# Changing an antibody against a dioxygenase ferredoxin

The starting design was an antibody Fv that sat across loops and neighbouring strands of its target, the ferredoxin subunit of an actinomycete bifunctional 3-phenylpropionate/cinnamic acid dioxygenase. All structures and binding effects described here were computed, not measured.

Target sequence: MIELCPLGDLVAGTVTRVAPPGLPAALALVRIGDRVFCIDDTCSHETASLSDGWLAGYQIECPLHESRFDLRTGAPDCPPARRPVRVYDVVVVNGMVCVEAEGTA

Starting design: VH: QVQLQQSGSEMARPGASVKLPCKASGDISTSNFIHWVKQRHGHGPEWIGNINLINGATNYAEKFKNKVTLTVDRSSRTVYMHLSRLTSEDSAVYYCTRRNPEIITYYWGQGTSLTVSS VL: DILMTQTPLSLPVSLGDQASISCRSSQNVADDFGINWLEWYLQRPGQSPKLLIYKASNRASGVPDRFSGSGSGTDFTLKISRVEAEDLGIYYCFQKLDYPRTFGGGTKLEIK

Co-folded model of the target and the binder:
Amino acid sequence: MIELCPLGDLVAGTVTRVAPPGLPAALALVRIGDRVFCIDDTCSHETASLSDGWLAGYQIECPLHESRFDLRTGAPDCPPARRPVRVYDVVVVNGMVCVEAEGTA
Amino acid sequence: QVQLQQSGSEMARPGASVKLPCKASGDISTSNFIHWVKQRHGHGPEWIGNINLINGATNYAEKFKNKVTLTVDRSSRTVYMHLSRLTSEDSAVYYCTRRNPEIITYYWGQGTSLTVSS
Amino acid sequence: DILMTQTPLSLPVSLGDQASISCRSSQNVADDFGINWLEWYLQRPGQSPKLLIYKASNRASGVPDRFSGSGSGTDFTLKISRVEAEDLGIYYCFQKLDYPRTFGGGTKLEIK
């Protein structure tokens, strides 16, 4: 539904920030093997960019707080984050990474 | 396995400043945040704050934000806690801790005993 | 700041007694998933604090099963079913829900 970026732009082992004009806030994209994960880029505790954080396995550690968010569920593993970040269903259509307009929380 | 190295004891005079090291060793897959805890003799522990080993971001308890400054030397993987304008109330054991992401608990250093006396 | 209040401040016991220590927080320490971010530590003389219980009721590795944690929200209890000499020291509760992280004032477990 909403096009984010070419699949080829996603560098393995990194968190890529995209800000599509059709959405009010940025998204964090992660490619692991042949799967692409997409979550809100804003940490649910404080306004921090998760794409500036530390990727470890299927988790991103917030750059400002010790919470880690699971790419598959959006859930934090410990406080100070108390709420999940939104997770988006990703499809690749003609080499383009796409999501629905609204994610799941 | 010990992943945090602290000095054993430090001495300082009132009014001076001191810099307490905490060297992080071992696997970097653990959390990037190092926390500090103060414990005066006969008192409960107090959380001071933390610092991110990679980007240097800090969080401080309000009580300590005018007393303590946390810094990191990335090349040696050492965090420093700087204490300023020392008084006898700063005499305490200072622990550094680091989160284990697999069991959601902290590793504790052995502590540095700071004595502030004339 | 979340204030952590422990009772009693001192708990004299005989070896073999059951002991019960209370911790009350000024705010709910449960997250939106219902997990209580409350830990219990034991500090023996001259040592750093050692973790006994995490997430209110889970024993840390190597902790004997005579230790149990219970409670939720704002009221928490640590129980020792049969006190042994190695259990003597000061017990602290600790909340890990929010910054600043805060400890209780301590409960000294000591021989009568």
């Amino acid at each position: 539904m909403i096009e984010l970026c070419p699949l080829g732009d996603l560098v393995a082992g990194t968190v890529t920030r995209v800000a599509p004009p059709g959405l009010p806030a940025a998204l964090a994209l992660v490619r692991i093997g042949d799967r692409v994960f997409c979550i809100d880029d804003t940490c649910s505790h404080e306004t921090a960019s998760l794409s500036d954080g530390w990727l470890a396995g299927y988790q991103i550690e917030c750059p400002l707080h010790e919470s880690r968010f699971d790419l598959r569920t959006g859930a934090p593993d410990c406080p100070p984050a108390r709420r999940p970040v939104r997770v988006y269903d990703v499809v690749v259509v003609n080499g383009m990474v796409c999501v629905e307009a609204e994610g799941t929380a | 396995q010990v992943q945090l190295q602290q000095s054993g004891s430090e001495m300082a005079r009132p009014g001076a400043s001191v810099k307490l090291p905490c060297k992080a060793s071992g696997d970097i897959s653990t959390s990037n945040f190092i926390h500090w805890v103060k414990q005066r003799h006969g008192h409960g522990p107090e959380w001071i704050g933390n610092i991110n080993l990679i980007n240097g971001a800090t969080n401080y308890a309000e009580k300590f934000k005018n007393k303590v400054t946390l810094t990191v030397d990335r090349s040696s993987r050492t965090v420093y806690m700087h204490l300023s304008r020392l008084t006898s109330e700063d005499s305490a054991v200072y622990y550094c801790t680091r989160r284990n992401p697999e069991i959601i608990t902290y590793y504790w250093g052995q502590g540095t005993s700071l004595t502030v006396s004339s | 700041d979340i204030l952590m209040t422990q009772t009693p401040l001192s708990l004299p016991v005989s070896l073999g007694d059951q002991a019960s220590i209370s911790c009350r927080s000024s705010q709910n320490v449960a997250d939106d998933f219902g997990i209580n971010w409350l830990e219990w530590y034991l500090q023996r003389p001259g040592q750093s604090p050692k973790l006994l219980i995490y997430k209110a009721s889970n024993r840390a590795s190597g902790v004997p099963d005579r230790f149990s944690g219970s409670g939720s929200g704002t009221d928490f209890t640590l129980k020792i079913s049969r006190v042994e000499a190695e259990d003597l020291g000061i017990y602290y509760c600790f909340q890990k829900l929010d910054y600043p992280r805060t400890f209780g004032g301590g409960t000294k477990l000591e021989i009568k």

Numbering is sequential along each chain. Antibody residues are marked heavy or light, and unmarked residues belong to the target.

The heavy chain lay along target residues Glu61 to Arg68, while the light chain mainly covered the proline-rich stretch from Pro76 to Pro84. They met at Glu66, which formed hydrogen bonds with heavy His35, heavy Tyr106 and light Tyr99, and a salt bridge with light Arg101. Each round began from, and was compared with, the best design so far, called the parent sequence.

## Round 1: heavy Ala57→Val and light Leu97→Trp

Heavy Ala57 grazed target Pro63 and Leu64, and light Leu97 rested against Pro79 and Arg82. Predicted binding was improved, and both changes were kept.

Heavy Val57 packed against Leu64, while light Trp97 lay against Arg82 and added a backbone hydrogen bond to it. The larger side chains probably filled the interface better, although their contributions could not be separated.

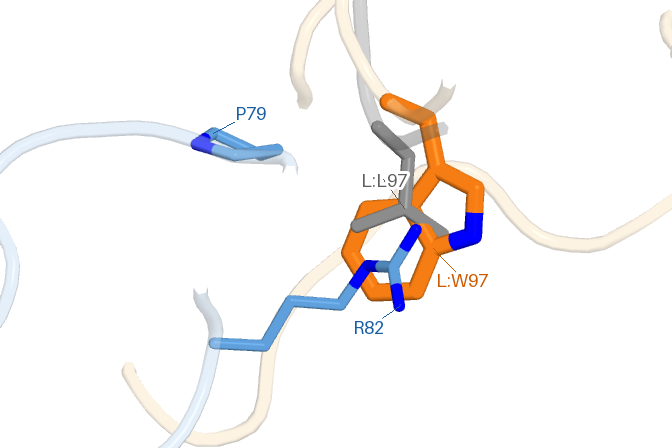
Light Leu97→Trp is shown with target Pro79 and Arg82, with the old side chain gray, the new one orange and target residues blue. In every panel, a dashed line is a polar contact in that particular model; some don't hold up in repeat predictions, and the text doesn't count them.

## Round 2: heavy Ile28→Thr and light Ala60→Gln

Heavy Ile28 brushed target Trp54 and Arg68; light Ala60 had no consistent contact. The predicted effect was positive, and both changes entered the parent sequence.

Heavy Thr28 only skimmed Ala56, and light Gln60 found no steady partner. Elsewhere, among several contacts gained and lost, heavy Arg99 acquired a salt bridge to Glu66, so the benefit may have been indirect.

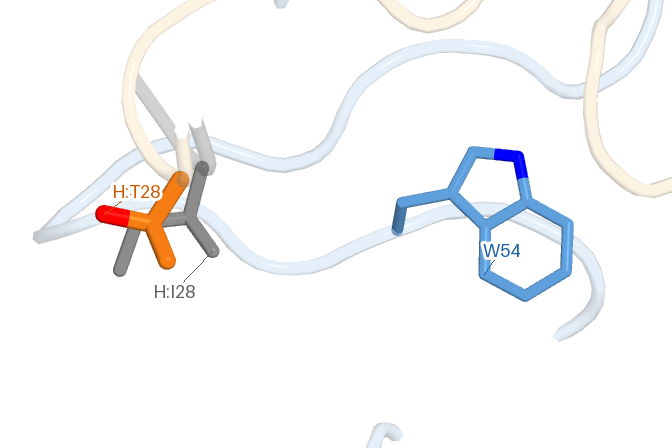
Heavy Ile28→Thr is shown with target Trp54.

## Round 3: heavy Val57→Ala and light Arg101→Thr

Heavy Val57 contacted target Leu64, while light Arg101 paired with Glu66 and hydrogen-bonded to the Pro79 backbone. The variant was predicted to bind far worse and was discarded.

Heavy Ala57 made only marginal contacts and light Thr101 no steady ones. Glu66 also lost its hydrogen bonds from heavy Tyr106 and light Tyr99. Removing the positive charge probably unsettled this network, though the weaker Leu64 packing may have contributed.

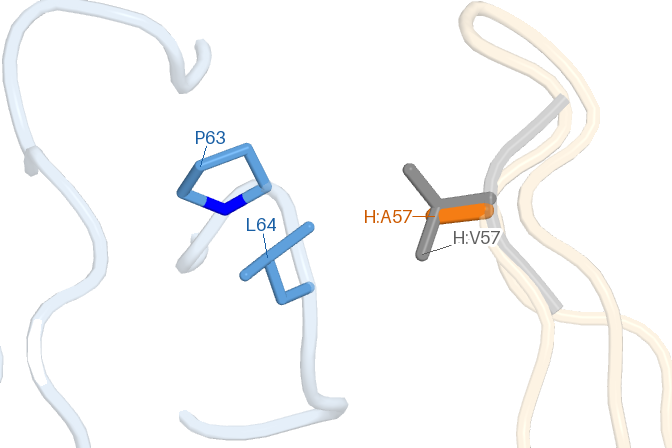
Heavy Val57→Ala is shown with target Pro63 and Leu64.

## Round 4: heavy Thr30→Leu and heavy Asn52→Ser

Heavy Thr30 made a backbone hydrogen bond to target Arg68, and heavy Asn52 lightly touched Trp54 and Pro63. This variant was a better predicted binder and became the parent sequence.

Heavy Leu30 kept the backbone bond, and heavy Ser52 grazed Trp54. Heavy Phe33 gained packing against Trp54, as did light Asp31 against Arg82. The smaller serine may have let the aromatic rings meet, but neither change was tested alone.

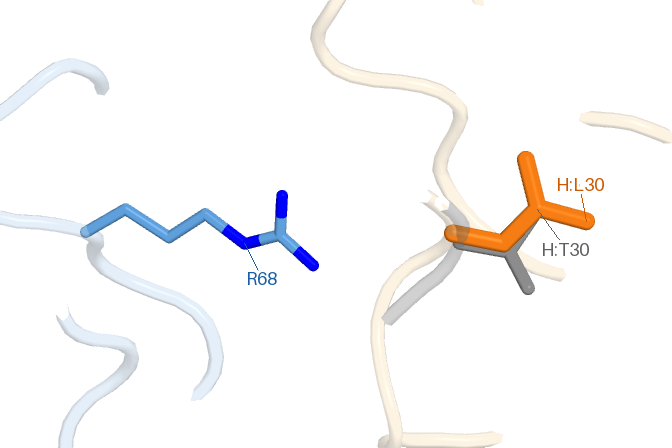
Heavy Thr30→Leu is shown with target Arg68.

## Round 5: heavy Asn55→Tyr and light Asp98→Gln

Heavy Asn55 lay against target Trp54 and hydrogen-bonded to the Pro63 backbone; light Asp98 skimmed His45, Pro80 and Arg82. Predicted binding was greatly reduced, so the parent sequence stood.

Heavy Tyr55 rested on Pro63 and bonded to the Asp52 backbone instead, while light Gln98 grazed Arg82. Heavy Phe33 lost its Trp54 packing and heavy Arg99 its Glu66 salt bridge, suggesting that the bulky ring disturbed the surrounding fit.

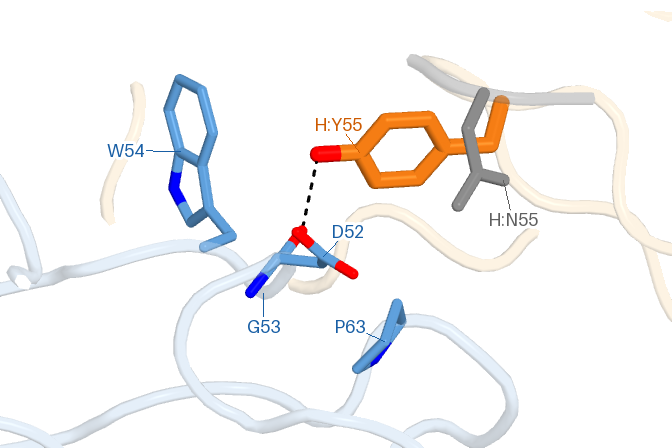
Heavy Asn55→Tyr is shown with target Asp52, Gly53, Trp54 and Pro63.

## Round 6: heavy Tyr106→Phe and light Asp32→Ile

Heavy Tyr106 hydrogen-bonded to target Glu66, and light Asp32 formed a salt bridge with Arg83. The pair was predicted to be deleterious and was dropped.

Lacking the hydroxyl, heavy Phe106 had no steady contact, and light Ile32 only brushed Arg82, Arg83 and Pro84. Each change removed a polar interaction, and a new salt bridge from light Asp98 to Arg82 apparently did not compensate.

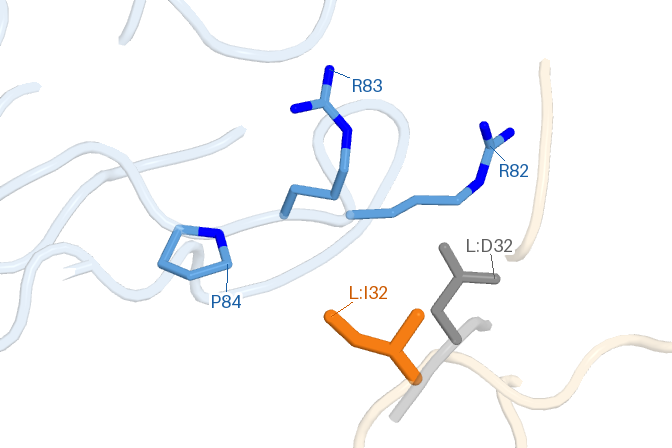
Light Asp32→Ile is shown with target Arg82, Arg83 and Pro84.

## Round 7: heavy Ser29→Lys and light Asp32→Glu

Heavy Ser29 made a backbone hydrogen bond to target Arg68, while light Asp32 paired with Arg83. Predicted binding was essentially unchanged, and the parent sequence was retained.

Heavy Lys29 preserved the bond, which needs no particular side chain. Light Glu32 scarcely reached Arg83, suggesting that this salt bridge mattered little, unless the two changes offset each other.

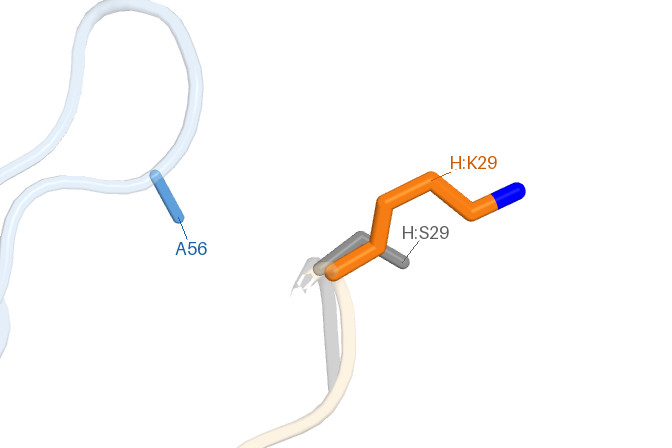
Heavy Ser29→Lys is shown with target Ala56.

## Round 8: heavy Leu30→Met and heavy Arg99→Asp

Heavy Leu30 bonded through its backbone to target Arg68. Heavy Arg99, though near that positive residue, formed salt bridges with Glu66 and Asp77, bonded to the Glu66 backbone and contacted Cys78. The predicted effect was strongly negative, and neither change was kept.

Heavy Met30 retained the backbone bond, but heavy Asp99 put a negative charge beside Glu66, which lost hydrogen bonds from heavy His35 and heavy Tyr106. Replacing attraction with repulsion was the likeliest cause.

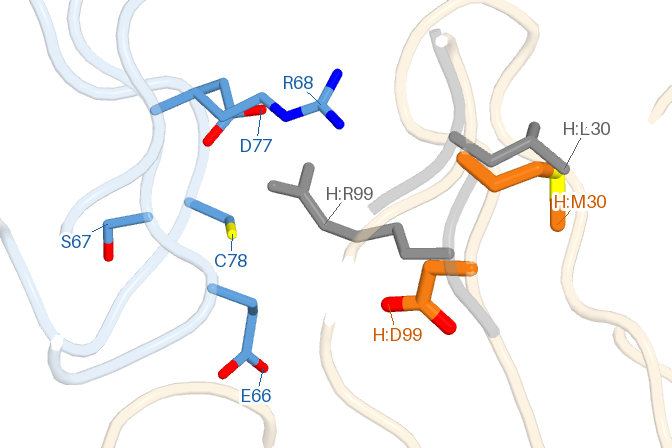
Heavy Arg99→Asp and heavy Leu30→Met are shown with target Glu66, Ser67, Arg68, Asp77 and Cys78.

## Round 9: heavy Phe33→Ile and light Asp98→Ser

Heavy Phe33 nestled against target Trp54, Leu64, His65 and Glu66, whereas light Asp98 made only glancing contacts. The result was a much poorer predicted binder and was set aside.

Heavy Ile33 packed against just His65 and Glu66, and light Ser98 grazed Arg82. Heavy Arg99 also lost its Glu66 salt bridge. Although hydrophobic, isoleucine probably could not span the surface covered by a flat ring.

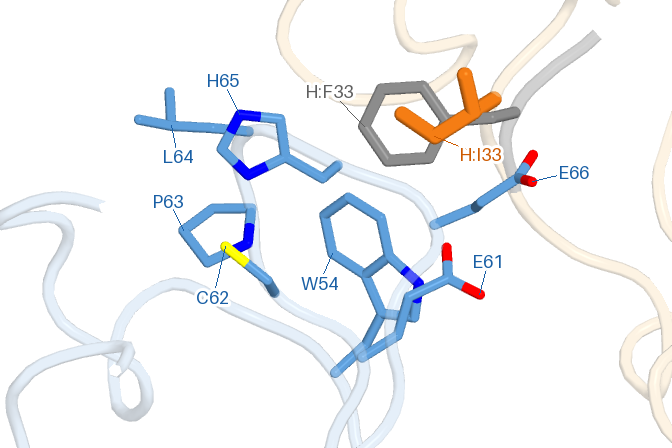
Heavy Phe33→Ile is shown with target Trp54 and Glu61 through Glu66.

## Round 10: heavy Tyr106→Phe and light Tyr99→Val

Both tyrosines hydrogen-bonded to target Glu66, and light Tyr99 also lay against His65 and Pro80. Predicted binding was sharply reduced, and the variant was discarded.

Heavy Phe106 merely brushed Glu66, and light Val99 made no lasting contact. The penalty exceeded that of round 6, which shared the heavy change, suggesting that light Tyr99 mattered through its ring, its hydroxyl or both.

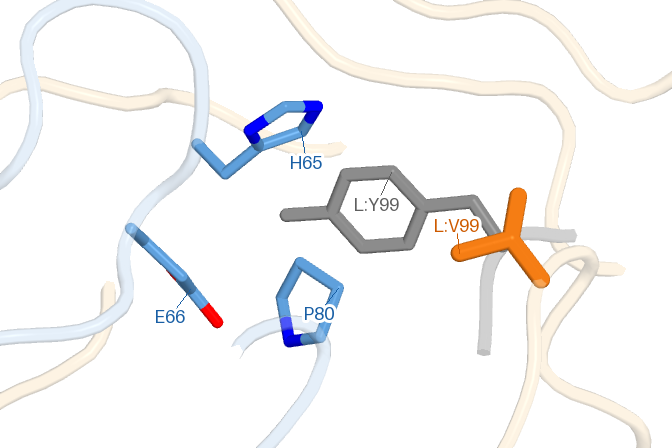
Light Tyr99→Val is shown with target His65, Glu66 and Pro80.

## Round 11: light Asp98→Ala and light Arg101→Lys

Light Asp98 skimmed target His45, Pro80 and Arg82, while light Arg101 linked Glu66 and the Pro79 backbone. The variant was predicted to bind worse and was not adopted.

Light Ala98 grazed Arg82. Light Lys101 kept the salt bridge but lost the backbone bond, probably because a single amino group cannot reach two partners as readily as arginine's broad guanidinium group.

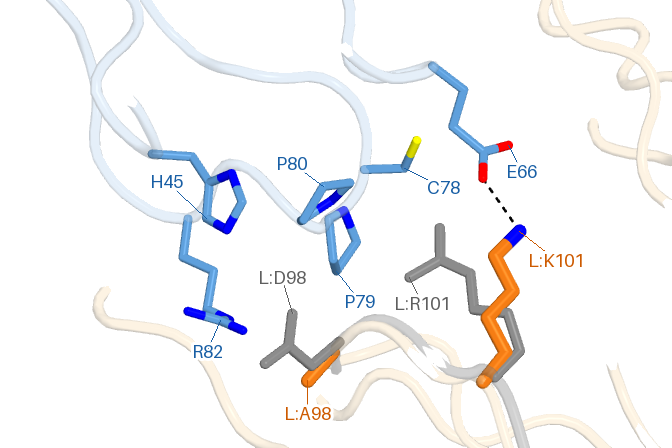
Light Arg101→Lys and light Asp98→Ala are shown with target His45, Glu66, Cys78, Pro79, Pro80 and Arg82.

## Round 12: heavy Phe33→Ala and heavy Asn55→Val

Both original residues contacted target Trp54. Heavy Phe33 also covered Leu64 through Glu66, and heavy Asn55 bonded to the Pro63 backbone. The changes were predicted to be highly deleterious and were dropped.

Heavy Ala33 scarcely reached Glu61 and Glu66, and heavy Val55 only brushed Pro63. Losing broad packing together with a hydrogen bond probably explained the result.

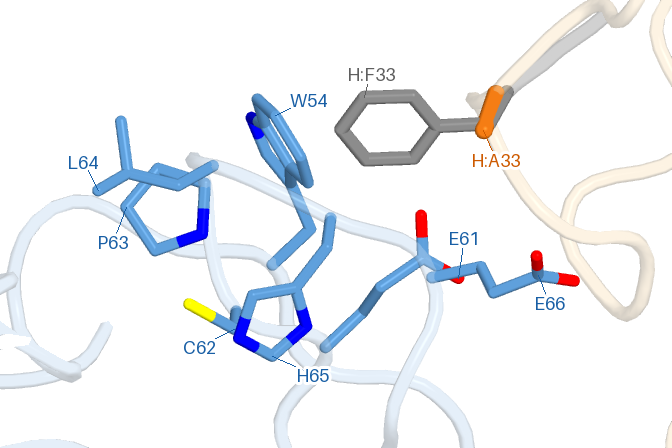
Heavy Phe33→Ala is shown with target Trp54 and Glu61 through Glu66.

## Round 13: heavy Ser29→Trp and light Trp97→Asp

Heavy Ser29 made a backbone bond to target Arg68; light Trp97 made one to Arg82 and also lay against it. The predicted effect was negative, leaving the parent sequence in place.

Both backbone bonds survived, and light Asp97 gained a salt bridge to Arg82, but packing against that arginine was lost. Arg82 may favor a broad neighbour over an opposite charge, although a cost from heavy Trp29 could not be excluded.

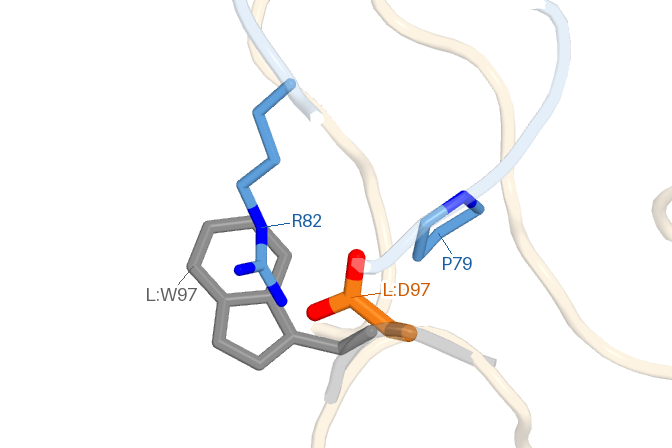
Light Trp97→Asp is shown with target Pro79 and Arg82.

## Round 14: light Trp37→Thr and light Tyr99→His

Light Trp37 covered target Cys78 and Pro79, while light Tyr99 engaged His65, Glu66 and Pro80. This much poorer predicted binder was not carried forward.

Light Thr37 retained only Pro79, light His99 merely grazed Pro80, and light Arg101 lost its bond to the Pro79 backbone. Large aromatic faces suit proline rings, and the smaller replacements probably left this loop poorly supported.

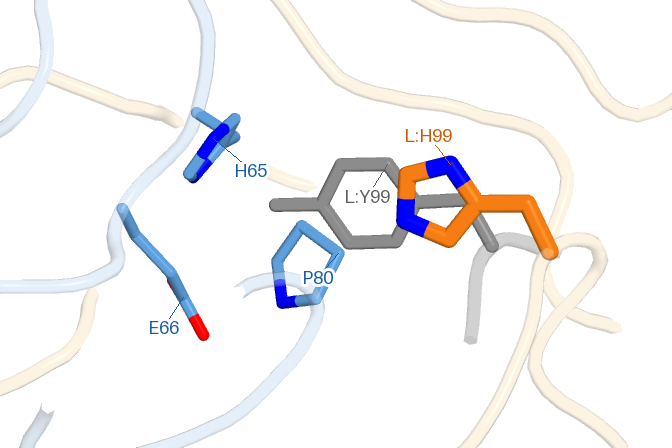
Light Tyr99→His is shown with target His65, Glu66 and Pro80.

## Round 15: heavy Ser52→Arg and light Arg101→Lys

Heavy Ser52 lightly touched target Trp54, and light Arg101 held Glu66 and the Pro79 backbone. The variant was predicted to bind far worse and was rejected.

Its position on the target was too uncertain to assign contacts. The same lysine accompanied a smaller penalty in round 11, so crowding by heavy Arg52 was a plausible but unconfirmed cause.

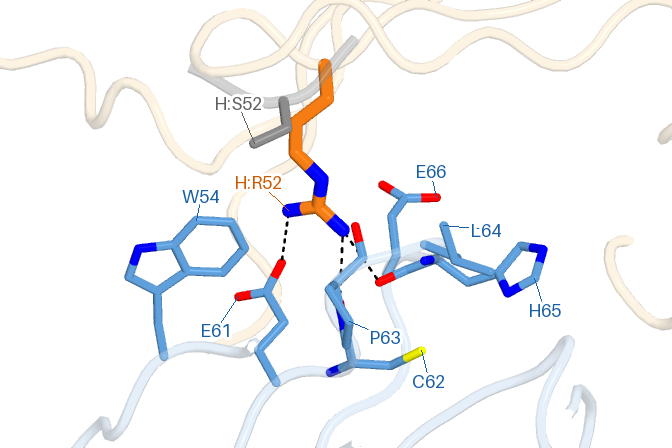
Heavy Ser52→Arg is shown with target Trp54 and Glu61 through Glu66.

## Round 16: heavy Leu53→Met and light Lys96→Met

Heavy Leu53 had no consistent contact, and light Lys96 rested against target Cys78. Predicted binding was reduced, and neither change was kept.

Heavy Met53 likewise lacked a steady partner, and light Met96 still met Cys78. Elsewhere, contacts with Glu61 were gained and one with Arg82 was lost. These shifts did not clearly explain the outcome.

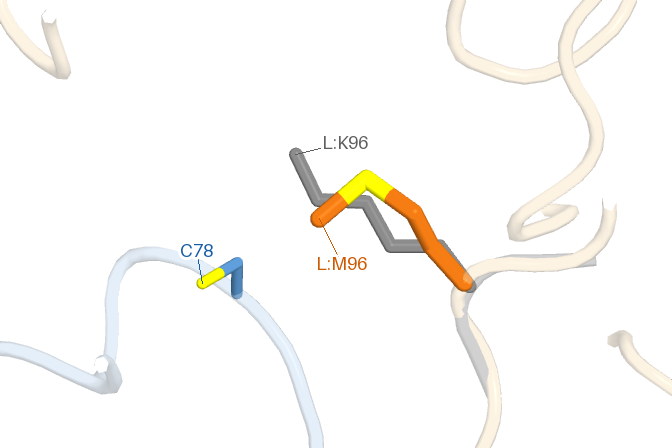
Light Lys96→Met is shown with target Cys78.

## The final design and what the target favors

The best design emerged from round 4, carrying heavy Ile28→Thr, Thr30→Leu, Asn52→Ser and Ala57→Val, with light Ala60→Gln and Leu97→Trp. It was predicted to bind far better than the starting design, with a confidently modelled interface.

Final design: VH: QVQLQQSGSEMARPGASVKLPCKASGDTSLSNFIHWVKQRHGHGPEWIGNISLINGVTNYAEKFKNKVTLTVDRSSRTVYMHLSRLTSEDSAVYYCTRRNPEIITYYWGQGTSLTVSS VL: DILMTQTPLSLPVSLGDQASISCRSSQNVADDFGINWLEWYLQRPGQSPKLLIYKASNRQSGVPDRFSGSGSGTDFTLKISRVEAEDLGIYYCFQKWDYPRTFGGGTKLEIK

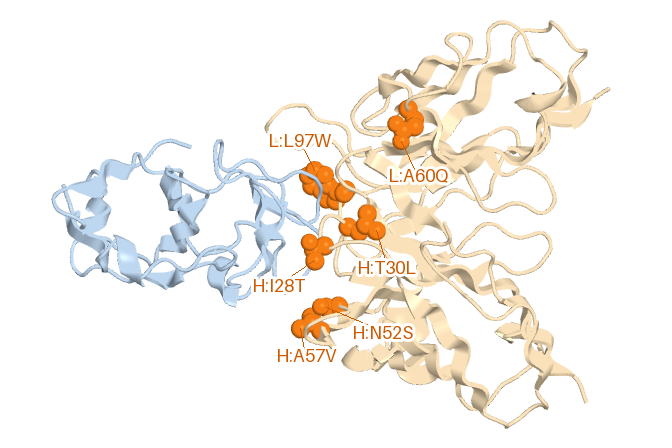
The final complex is shown with the target pale blue, the antibody pale orange and side chains that differ from the start as orange spheres.

The predictions favor surrounding target Glu66 with positive charges and hydrogen-bond donors: arginines at heavy 99 and light 101, tyrosines at heavy 106 and light 99, and histidine at heavy 35, which was never varied. They also favor broad aromatic surfaces, with heavy Phe33 against Trp54 and Leu64 through Glu66, light Trp37 and light Tyr99 along Cys78 through Pro80, and light Trp97 against Arg82. Near Trp54, Pro63 and Leu64, they favor the compact set of heavy Ser52, heavy Asn55 and heavy Val57. Heavy positions 29 and 30 kept their backbone bonds with every side chain tried.

Because changes came in pairs, these individual preferences remain inferences. Together, the predictions argue against placing an acid beside Glu66, removing its polar partners, shrinking the aromatic contacts, or adding bulk at heavy positions 52 and 55.